# Side-chain chemistry of a nanobody against a bacterial carbonic anhydrase

The site on this bacterial carbonic anhydrase posed a problem of mixed chemistry. Its largely helical surface set acidic and basic side chains among hydrophobic ones, so a binder had to cover nonpolar patches without stranding nearby charges. The binder was a 123-residue nanobody.

Target sequence: MKFCTAINCMDGRVQLPVIKYLQNRFDAEYVDAITEAGANRVLAIRDDPHLVESMLEKLKISLEKHHSVGVAIVGHYDCAGNPADRDEQIKHTKETIDFIHRHYPKIEIIGLWVDENWKVNEVA

Starting nanobody: QVQLQESGGGLVQPGGSLRLSCAASGDISSIILMGWYRQAPGHQRELVAVKLSSSSPDYTESVKGRFTISRDNARKMVYLQMNSLKPEDTAVYYCNALIYVRSGGKARADDYWGQGTQVTVSS

Computed backbone of the complex, before any changes:
Amino acid sequence: MKFCTAINCMDGRVQLPVIKYLQNRFDAEYVDAITEAGANRVLAIRDDPHLVESMLEKLKISLEKHHSVGVAIVGHYDCAGNPADRDEQIKHTKETIDFIHRHYPKIEIIGLWVDENWKVNEVA
Amino acid sequence: QVQLQESGGGLVQPGGSLRLSCAASGDISSIILMGWYRQAPGHQRELVAVKLSSSSPDYTESVKGRFTISRDNARKMVYLQMNSLKPEDTAVYYCNALIYVRSGGKARADDYWGQGTQVTVSS
């Protein structure tokens, strides 16, 4: 069984598009879902230690117990938890990638942007 | 100005034991996780053991059953008890902590790393 990991917003509009993209992108049967409102902002800014700890615990399970082959950090259009524009959300996504790579330097991490047409774009 | 300081490394024969210690100091609001990483010559740094404040420890597969991580939250210490040491455990061991710091009315969690302590397992 092959797993990958989505660190994604809880927004229902982006779940299936991201899952389908990642199954293909990582040739993975399963996509572990780690969600928060504006997940890319939560790990970029890290101003809420309880949310940071909760997300890191789930990431540990995905990488260490499920042997996830890759991680995606997702931002999207019209995100209530991260109301920043596309460019700022991509900065948050890149900061989150850098943060995770300090702890897991070997894992492949990509950044995704889901646009106003709910199409997934790989942006990092 | 948070600092992490490791101690307890050294030279030990195969099958021996060592206990590593790491002390966190400075202006710390809370410690989200503490852990140990290691880096052998020619290899990337790898996770050895990690302890989040609210969950059981996790270990890399090659050390399960031999190494035990523990935390003393009151003293802001993390320990790594290493038993049944093997030559492949030879590496520089780094303490890591994700620490929540309040500064100027803003607060965020950041990673801190120690300078490393050498563990050599050799006959």
């Amino acid at each position: 069984m092959k797993f990958c990991t989505a660190i994604n917003c809880m927004d229902g509009r982006v779940q299936l598009p991201v899952i389908k993209y990642l199954q293909n992108r990582f040739d993975a049967e399963y996509v572990d879902a780690i969600t928060e409102a504006g997940a890319n902002r939560v790990l970029a800014i890290r101003d809420d230690p309880h949310l940071v700890e909760s997300m890191l615990e789930k990431l540990k399970i995905s990488l260490e117990k499920h042997h996830s082959v890759g991680v995606a950090i997702v931002g999207h259009y019209d995100c209530a938890g991260n109301p920043a524009d596309r460019d700022e959300q991509i900065k948050h996504t890149k900061e989150t990638i850098d943060f995770i790579h300090r702890h897991y330097p070997k894992i492949e991490i990509i950044g995704l942007w889901v646009d106003e047409n709910w199409k997934v774009n790989e942006v990092a | 100005q948070v600092q992490l300081q490791e101690s307890g490394g050294g030279l030990v024969q195969p099958g021996g034991s060592l206990r590593l210690s790491c002390a966190a100091s400075g202006d710390i609001s809370s410690i989200i996780l503490m852990g140990w990483y290691r880096q052998a010559p020619g290899h990337q740094r790898e996770l050895v053991a990690v302890k989040l404040s609210s969950s059981s420890p996790d270990y890399t597969e090659s050390v399960k059953g031999r190494f035990t991580i523990s935390r003393d939250n009151a003293r802001k210490m993390v320990y790594l008890q290493m038993n049944s040491l093997k030559p492949e455990d030879t590496a520089v061991y780094y303490c890591n902590a994700l620490i929540y710091v309040r500064s100027g009315g803003k607060a965020r969690a950041d990673d801190y790393w120690g300078q490393g302590t050498q563990v050599t397992v050799s006959s």

All structures and effects on binding came from computational prediction, and none was measured. Numbering ran sequentially along each chain, without an antibody scheme. A script chose the changes, and each candidate was made from and compared with the parent, the best design up to that point.

## 1. Position 100

Given arginine in place of Tyr100 in CDR3, the binder was predicted to bind about as well as before. Either side chain lay against the target's Pro49. The binder's Ala107 and Ala109 also reached that proline and its Asn96 hydrogen-bonded to target His103, but its Ile32 left Pro49 and its Ser54 stopped bonding to target Glu53. Gains and losses may have cancelled, and the parent was kept.

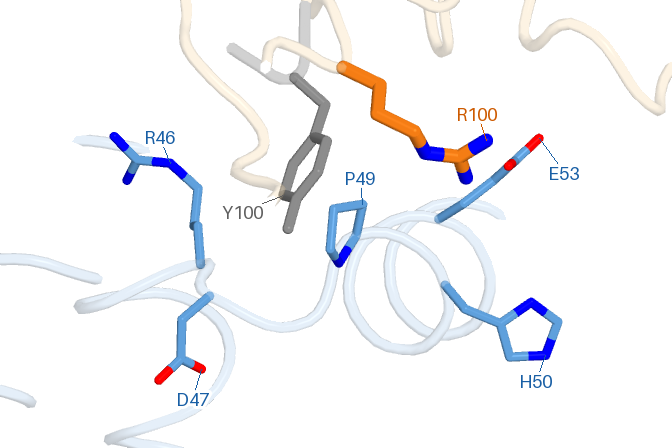
Arginine in place of Tyr100, with the old side chain gray, the new one orange, and target residues including Arg46, Pro49 and Glu53 blue. In every panel, a dashed line is a polar contact in that particular model; the text follows the consensus of the predictions, so the two can differ.

## 2. Position 32

The computed verdict on lysine in place of Ile32, in CDR1, was strongly destabilizing for binding. Isoleucine had rested against the target's Pro49 and Glu53, whereas the candidate could not be placed reliably and was dropped. Lysine might have paired with the glutamate, but nonpolar contact apparently mattered more.

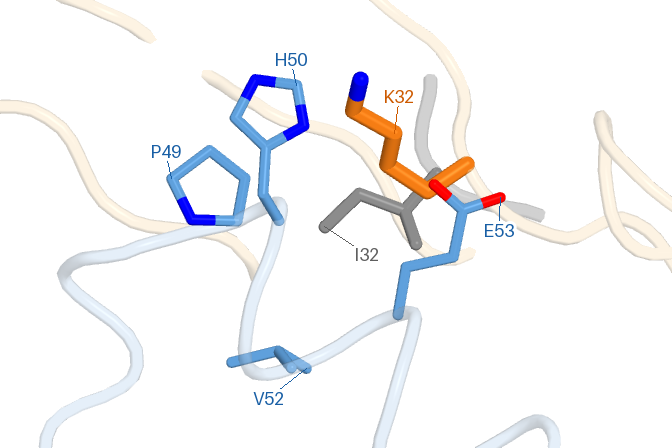
Lysine in place of Ile32, with target Pro49, His50, Val52 and Glu53.

## 3. Positions 32 and 56

Glutamate in place of Ile32, together with proline in place of Ser56 in CDR2, was predicted to be highly unfavorable for binding. No dependable complex emerged, and neither change was kept. Glutamate could have repelled the target's Glu53, while proline could have distorted the loop where serine had only grazed target Lys60. Their effects could not be separated.

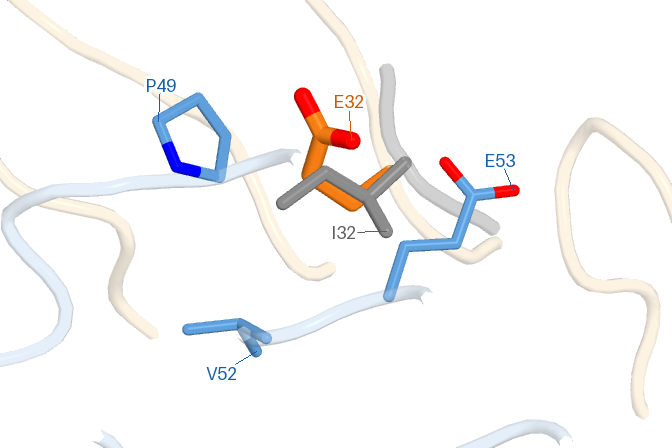
Glutamate in place of Ile32, with target Pro49, Val52 and Glu53.

## 4. Position 100

Modeling suggested that, with valine in place of Tyr100, the binder gained affinity. Valine preserved the contact with the target's Pro49, and the binder's Ala107 joined it there. A compact, nonpolar side chain may have suited the proline ring well enough to offset losses elsewhere, where binder Ser54 gave up its backbone hydrogen bond to target Glu53 and binder Arg108 left target Arg46. This candidate became the parent.

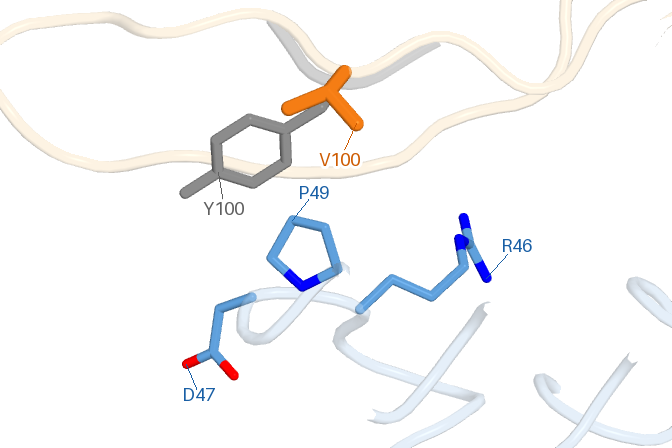
Valine in place of Tyr100, with target Arg46, Asp47 and Pro49.

## 5. Positions 33 and 58

Versus the parent, the candidate with asparagine in place of Leu33 in CDR1 and lysine in place of Asp58 in CDR2 was predicted to be a far weaker binder. Its position on the target was uncertain, and it was discarded. Leucine had only brushed target His103, while aspartate had formed a salt bridge with target Lys60 close to Glu64. Lysine would have traded repulsion from the glutamate for repulsion from Lys60, although losing the leucine could also have been responsible.

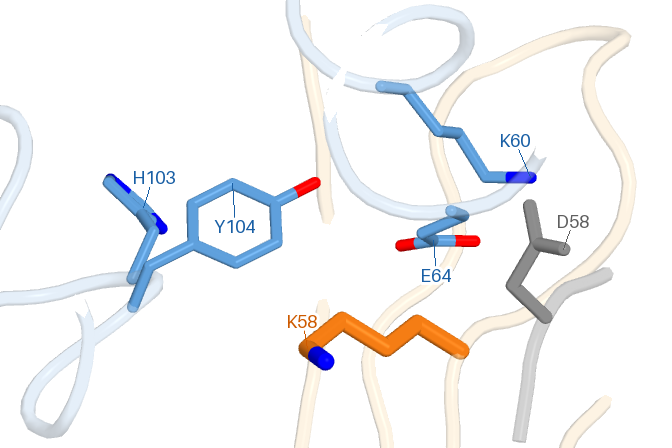
Lysine in place of Asp58, with target Lys60, Glu64, His103 and Tyr104.

## 6. Positions 58 and 100

With serine in place of Asp58 and phenylalanine in place of Val100, predicted binding was better than the parent's. Aspartate had attracted the target's Lys60 while crowding the like charge of Glu64, but serine hydrogen-bonded to both. Phenylalanine retained target Pro49 and extended to Asp47, as the binder's Ala107 withdrew from the proline. The binder's Ile32 also reached target Val52, and the backbone of its Ser53 bonded to target Glu53. Both changes were carried forward, their individual shares unresolved by this comparison.

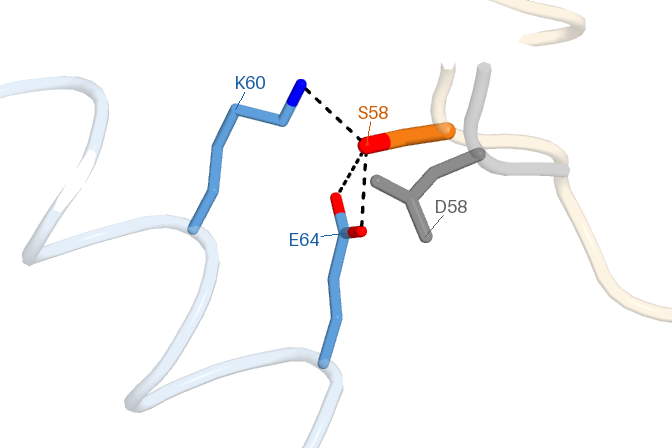
Serine in place of Asp58, with target Lys60 and Glu64.

## 7. Position 58

If given back aspartate in place of Ser58, the binder was expected to bind worse. The salt bridge to the target's Lys60 returned, as did the like charge beside Glu64. Because Phe100 stayed, this reversal isolated a benefit from serine, which was retained. A neutral hydroxyl, able to donate and accept hydrogen bonds, probably served these opposite charges better than a carboxylate.

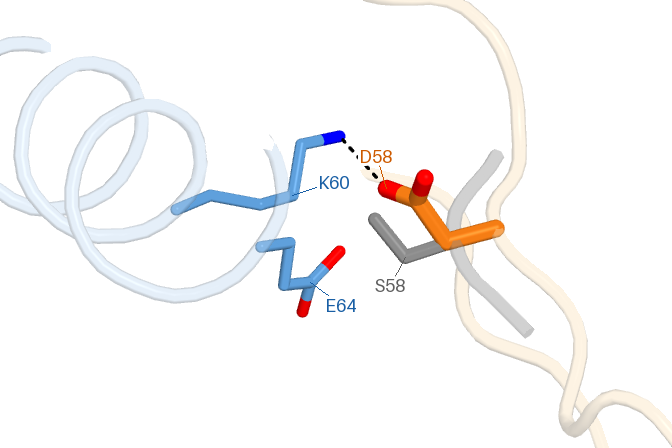
Aspartate in place of Ser58, with target Lys60 and Glu64.

## 8. Positions 53 and 98

Threonine in place of Ser53 in CDR2, with tyrosine in place of Leu98 in CDR3, was judged severely destabilizing in the predicted complex. Serine had hydrogen-bonded to the target's Glu53 through side chain and backbone, and leucine had leaned on target Phe99. The candidate found no convincing binding position and was set aside. Both changes added bulk, so crowding was plausible at either spot.

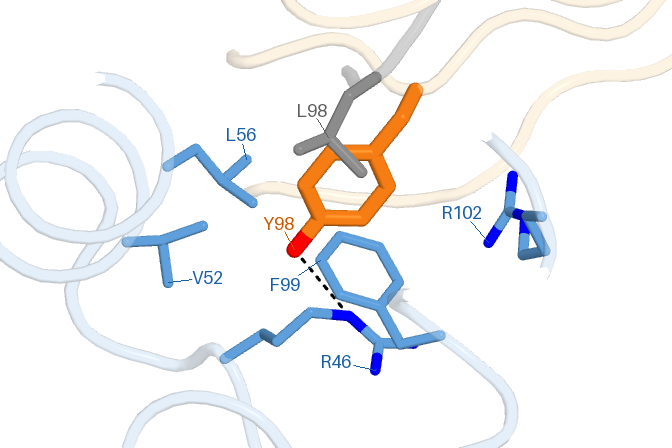
Tyrosine in place of Leu98, with target residues including Leu56, Phe99 and Arg102.

## 9. Positions 54 and 109

Tyrosine in place of Ser54 in CDR2, with valine in place of Ala109 in CDR3, was computed to be favorable for binding. Valine kept alanine's backbone hydrogen bonds to the target's Arg46 and added side-chain contact with Arg46, Pro49 and Val52, plausibly filling nonpolar space. Tyrosine bonded to target Glu57 through its backbone, where serine had used its hydroxyl.

The binder's Ser55 also bonded to Glu57 and its Leu98 reached target His103, while the contacts that binder Ile32, Ser53 and Phe100 had gained in candidate 6 lapsed. Both changes passed into the parent, and neither could be credited alone.

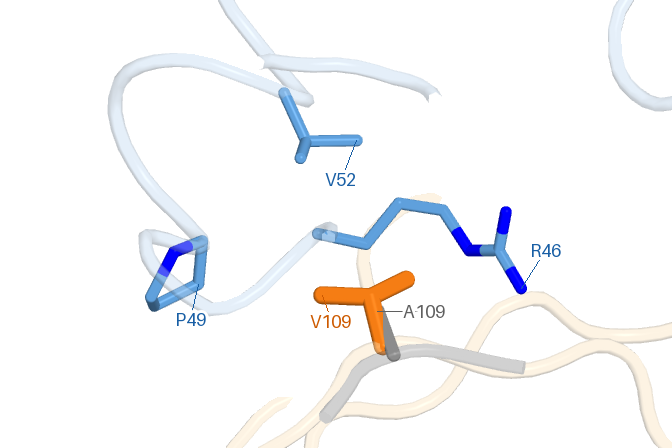
Valine in place of Ala109, with target Arg46, Pro49 and Val52.

## 10. Position 55

The models indicated that, with glycine in place of Ser55 in CDR2, the binder lost affinity. Serine had hydrogen-bonded to the target's Glu57 and Lys60, while glycine made no lasting contact. The binder's Tyr54 also lost its backbone bond to Glu57, and its Leu52 shifted from target Leu56 to Glu53. Removing the hydroxyl and adding flexibility probably loosened the loop, and serine stayed.

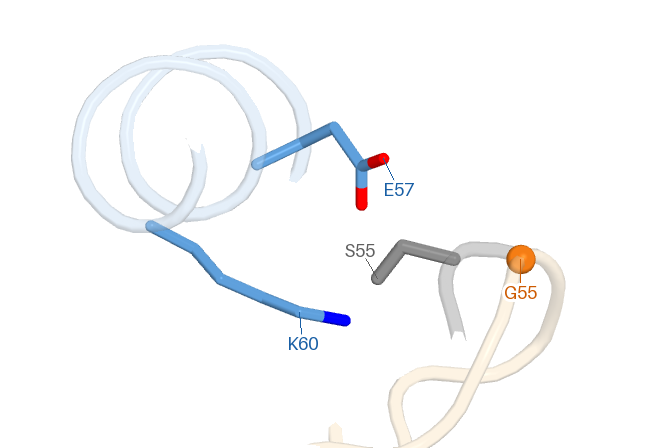
Glycine in place of Ser55, with target Glu57 and Lys60.

## 11. Position 32

Relative to the parent, the candidate with glutamine in place of Ile32 was probably the weaker binder in the models. Glutamine still met the target's Pro49 and Glu53, and the binder's Ser53 regained a backbone bond to that glutamate, so the contacts did not explain the decline. Together with the lysine result, it suggested a preference for a hydrophobic side chain. Isoleucine was retained.

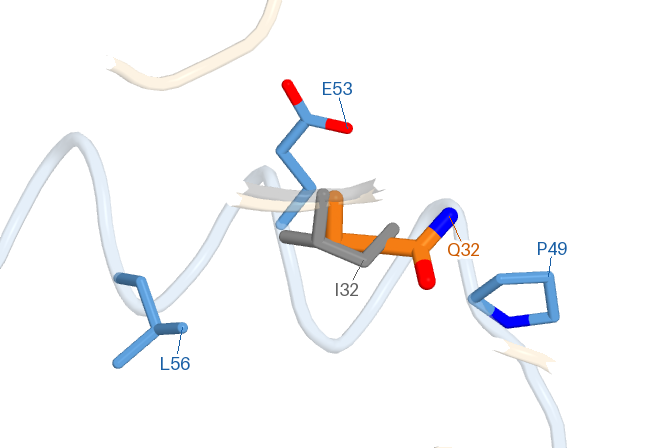
Glutamine in place of Ile32, with target Pro49, Glu53 and Leu56.

## 12. Positions 52 and 98

With arginine in place of both Leu52 in CDR2 and Leu98, computed binding was much worse than the parent's. The binder's Leu52 had nestled against target Leu56 and Glu57, and its Leu98 against target Phe99 and His103. The modelled complex became unreliable, and the pair was rejected. Either arginine could have forced a bulky charge onto a hydrophobic patch.

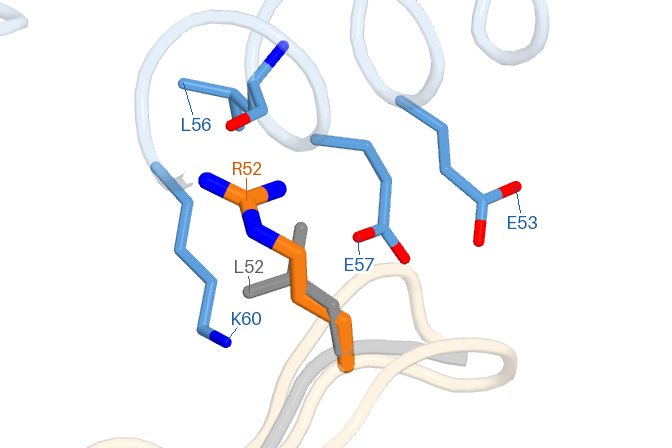
Arginine in place of Leu52, with the variant laid onto the earlier design's pose beside target Glu53, Leu56, Glu57 and Lys60.

## 13. Position 100

Given histidine in place of Phe100, the binder was predicted to bind less well. The new ring still touched the target's Pro49, but the binder's Leu98 lost contact with target His103. Imidazole's polarity may have suited the proline poorly, consistent with valine's earlier advantage over tyrosine. Phenylalanine remained.

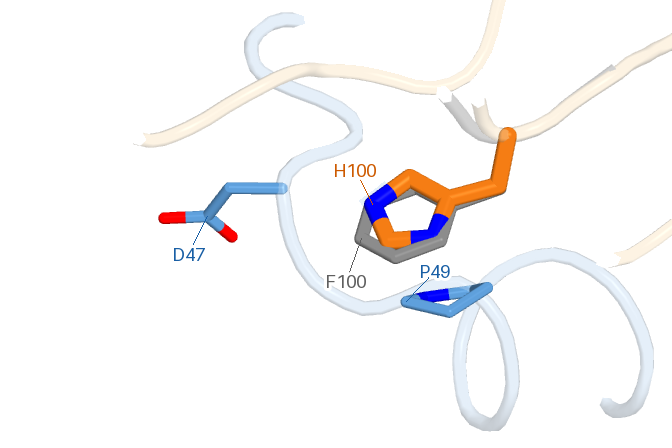
Histidine in place of Phe100, with target Asp47 and Pro49.

## 14. Positions 98 and 110

For methionine in place of Leu98 and tryptophan in place of Asp110, both in CDR3, the predicted verdict was destabilizing. Methionine kept the target's Phe99 and His103 and reached Leu56, but tryptophan gave up aspartate's salt bridge to target Arg46 and found no stable partner. New hydrogen bonds, from binder Arg108 to the backbone of target Ala44 and Ile45 and from binder Ser53 to target Glu53, did not compensate. The lost charge pair was a likely cause, though it was not isolated, and neither change was kept.

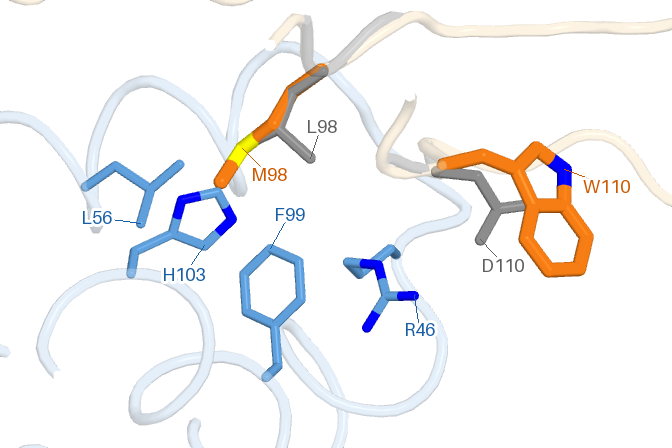
Methionine in place of Leu98 and tryptophan in place of Asp110, with target Arg46, Leu56, Phe99 and His103.

## 15. Position 56

Tryptophan in place of Ser56 was predicted to be favorable for binding. It preserved the backbone hydrogen bond to the target's Lys60, spread across Lys60, Ile61, Glu64 and Lys65, and hydrogen-bonded to Glu64. Indole probably suited this helix because its broad face could cover isoleucine and the carbon stems of charged residues while its NH served the glutamate. This candidate became the parent.

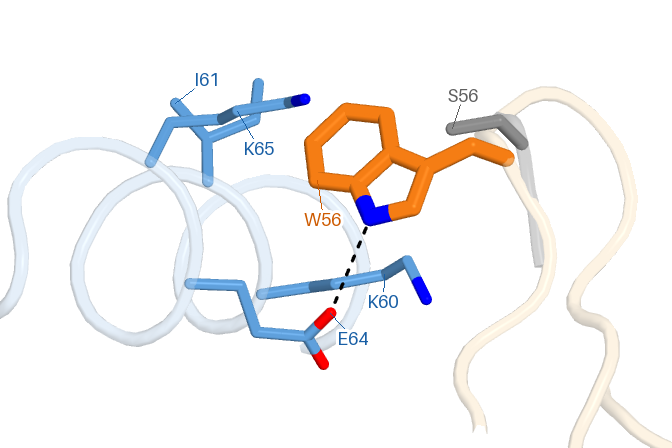
Tryptophan in place of Ser56, with target Lys60, Ile61, Glu64 and Lys65.

## 16. Position 110

Modeling pointed to a loss of affinity with glycine in place of Asp110. Aspartate had formed salt bridges with the target's Arg46 and Arg102, and glycine held neither. Binder Ser53 and Tyr54 also lost some contact with target Glu57, although binder Tyr37 and Ser55 gained hydrogen bonds to target His103 and Lys60, respectively. This lone change supported a need for negative charge by the arginines, and aspartate stayed.

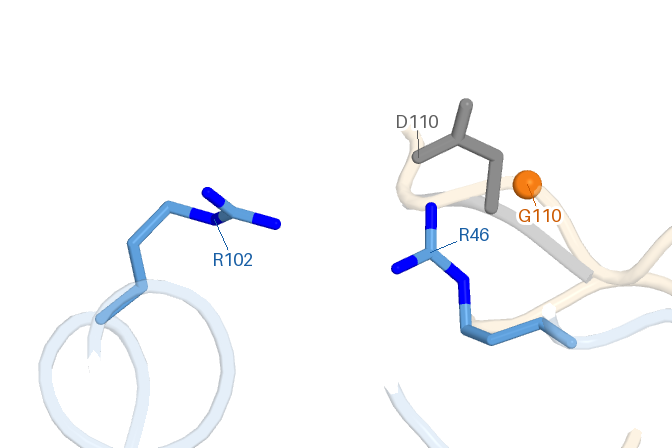
Glycine in place of Asp110, with target Arg46 and Arg102.

## 17. Positions 55 and 110

Against the parent, the candidate with threonine in place of Ser55 and lysine in place of Asp110 was likely, by prediction, the weaker binder. Threonine touched the target's Glu57 and Lys60 but hydrogen-bonded to the lysine, whereas serine had bonded to the glutamate. Lysine at 110 forfeited the salt bridges to target Arg46 and Arg102 and made no persistent contact. Binder Arg108 also left Arg46, and binder Val109 left target Val52. Charge reversal was a plausible cause, though threonine may have contributed, and the parent stood.

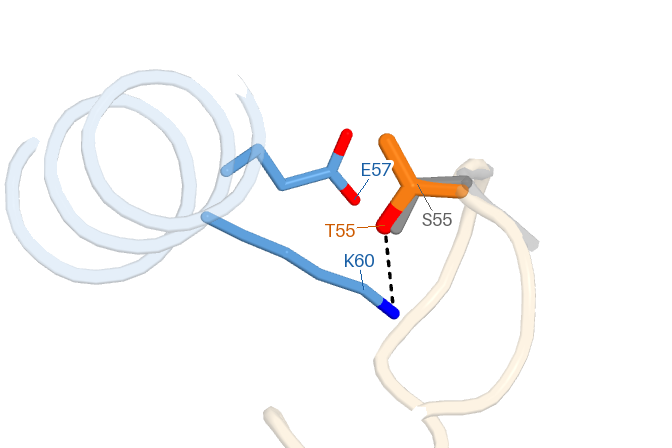
Threonine in place of Ser55, with target Glu57 and Lys60.

## What the target favored

Candidate 15 was the best design overall, with a confidently modelled interface and far better predicted binding than the starting nanobody. It carried Tyr54, Trp56, Ser58, Phe100 and Val109.

Final nanobody: QVQLQESGGGLVQPGGSLRLSCAASGDISSIILMGWYRQAPGHQRELVAVKLSYSWPSYTESVKGRFTISRDNARKMVYLQMNSLKPEDTAVYYCNALIFVRSGGKARVDDYWGQGTQVTVSS

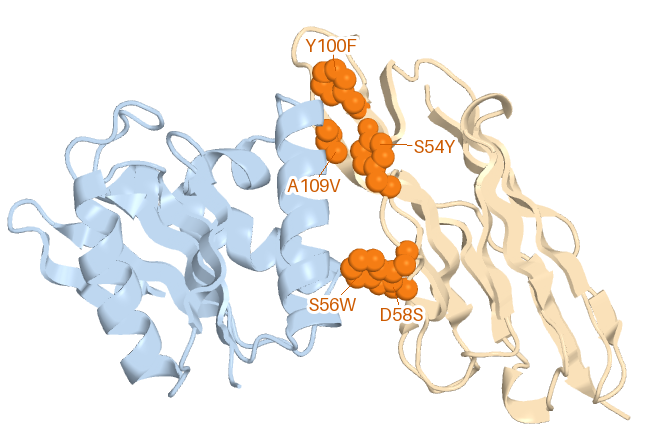
The whole final complex, with the target pale blue, the binder pale orange and side chains that differ from the start as orange spheres.

The predictions favored nonpolar binder residues around the target's Pro49: isoleucine at 32, phenylalanine or valine at 100, and valine at 109, the last tested only alongside Tyr54. Binder Leu52 and Leu98 covered target Leu56 and Phe99, although they were changed only in pairs.

Along the target helix from Glu53 to Lys65, the models preferred neutral hydrogen-bonding groups, with small hydroxyls at binder positions 55 and 58 and a broad indole at 56. Binder Ser53 and the backbone of Tyr54 extended that network. Negative charge belonged by the target's Arg46 and Arg102, where binder Asp110 paired with both and Asp111 with Arg102.

The predictions argued against polar or charged replacements at binder position 32, histidine at 100, glycine at 55, a carboxylate at 58 beside target Glu64, and any loss of the acid at 110.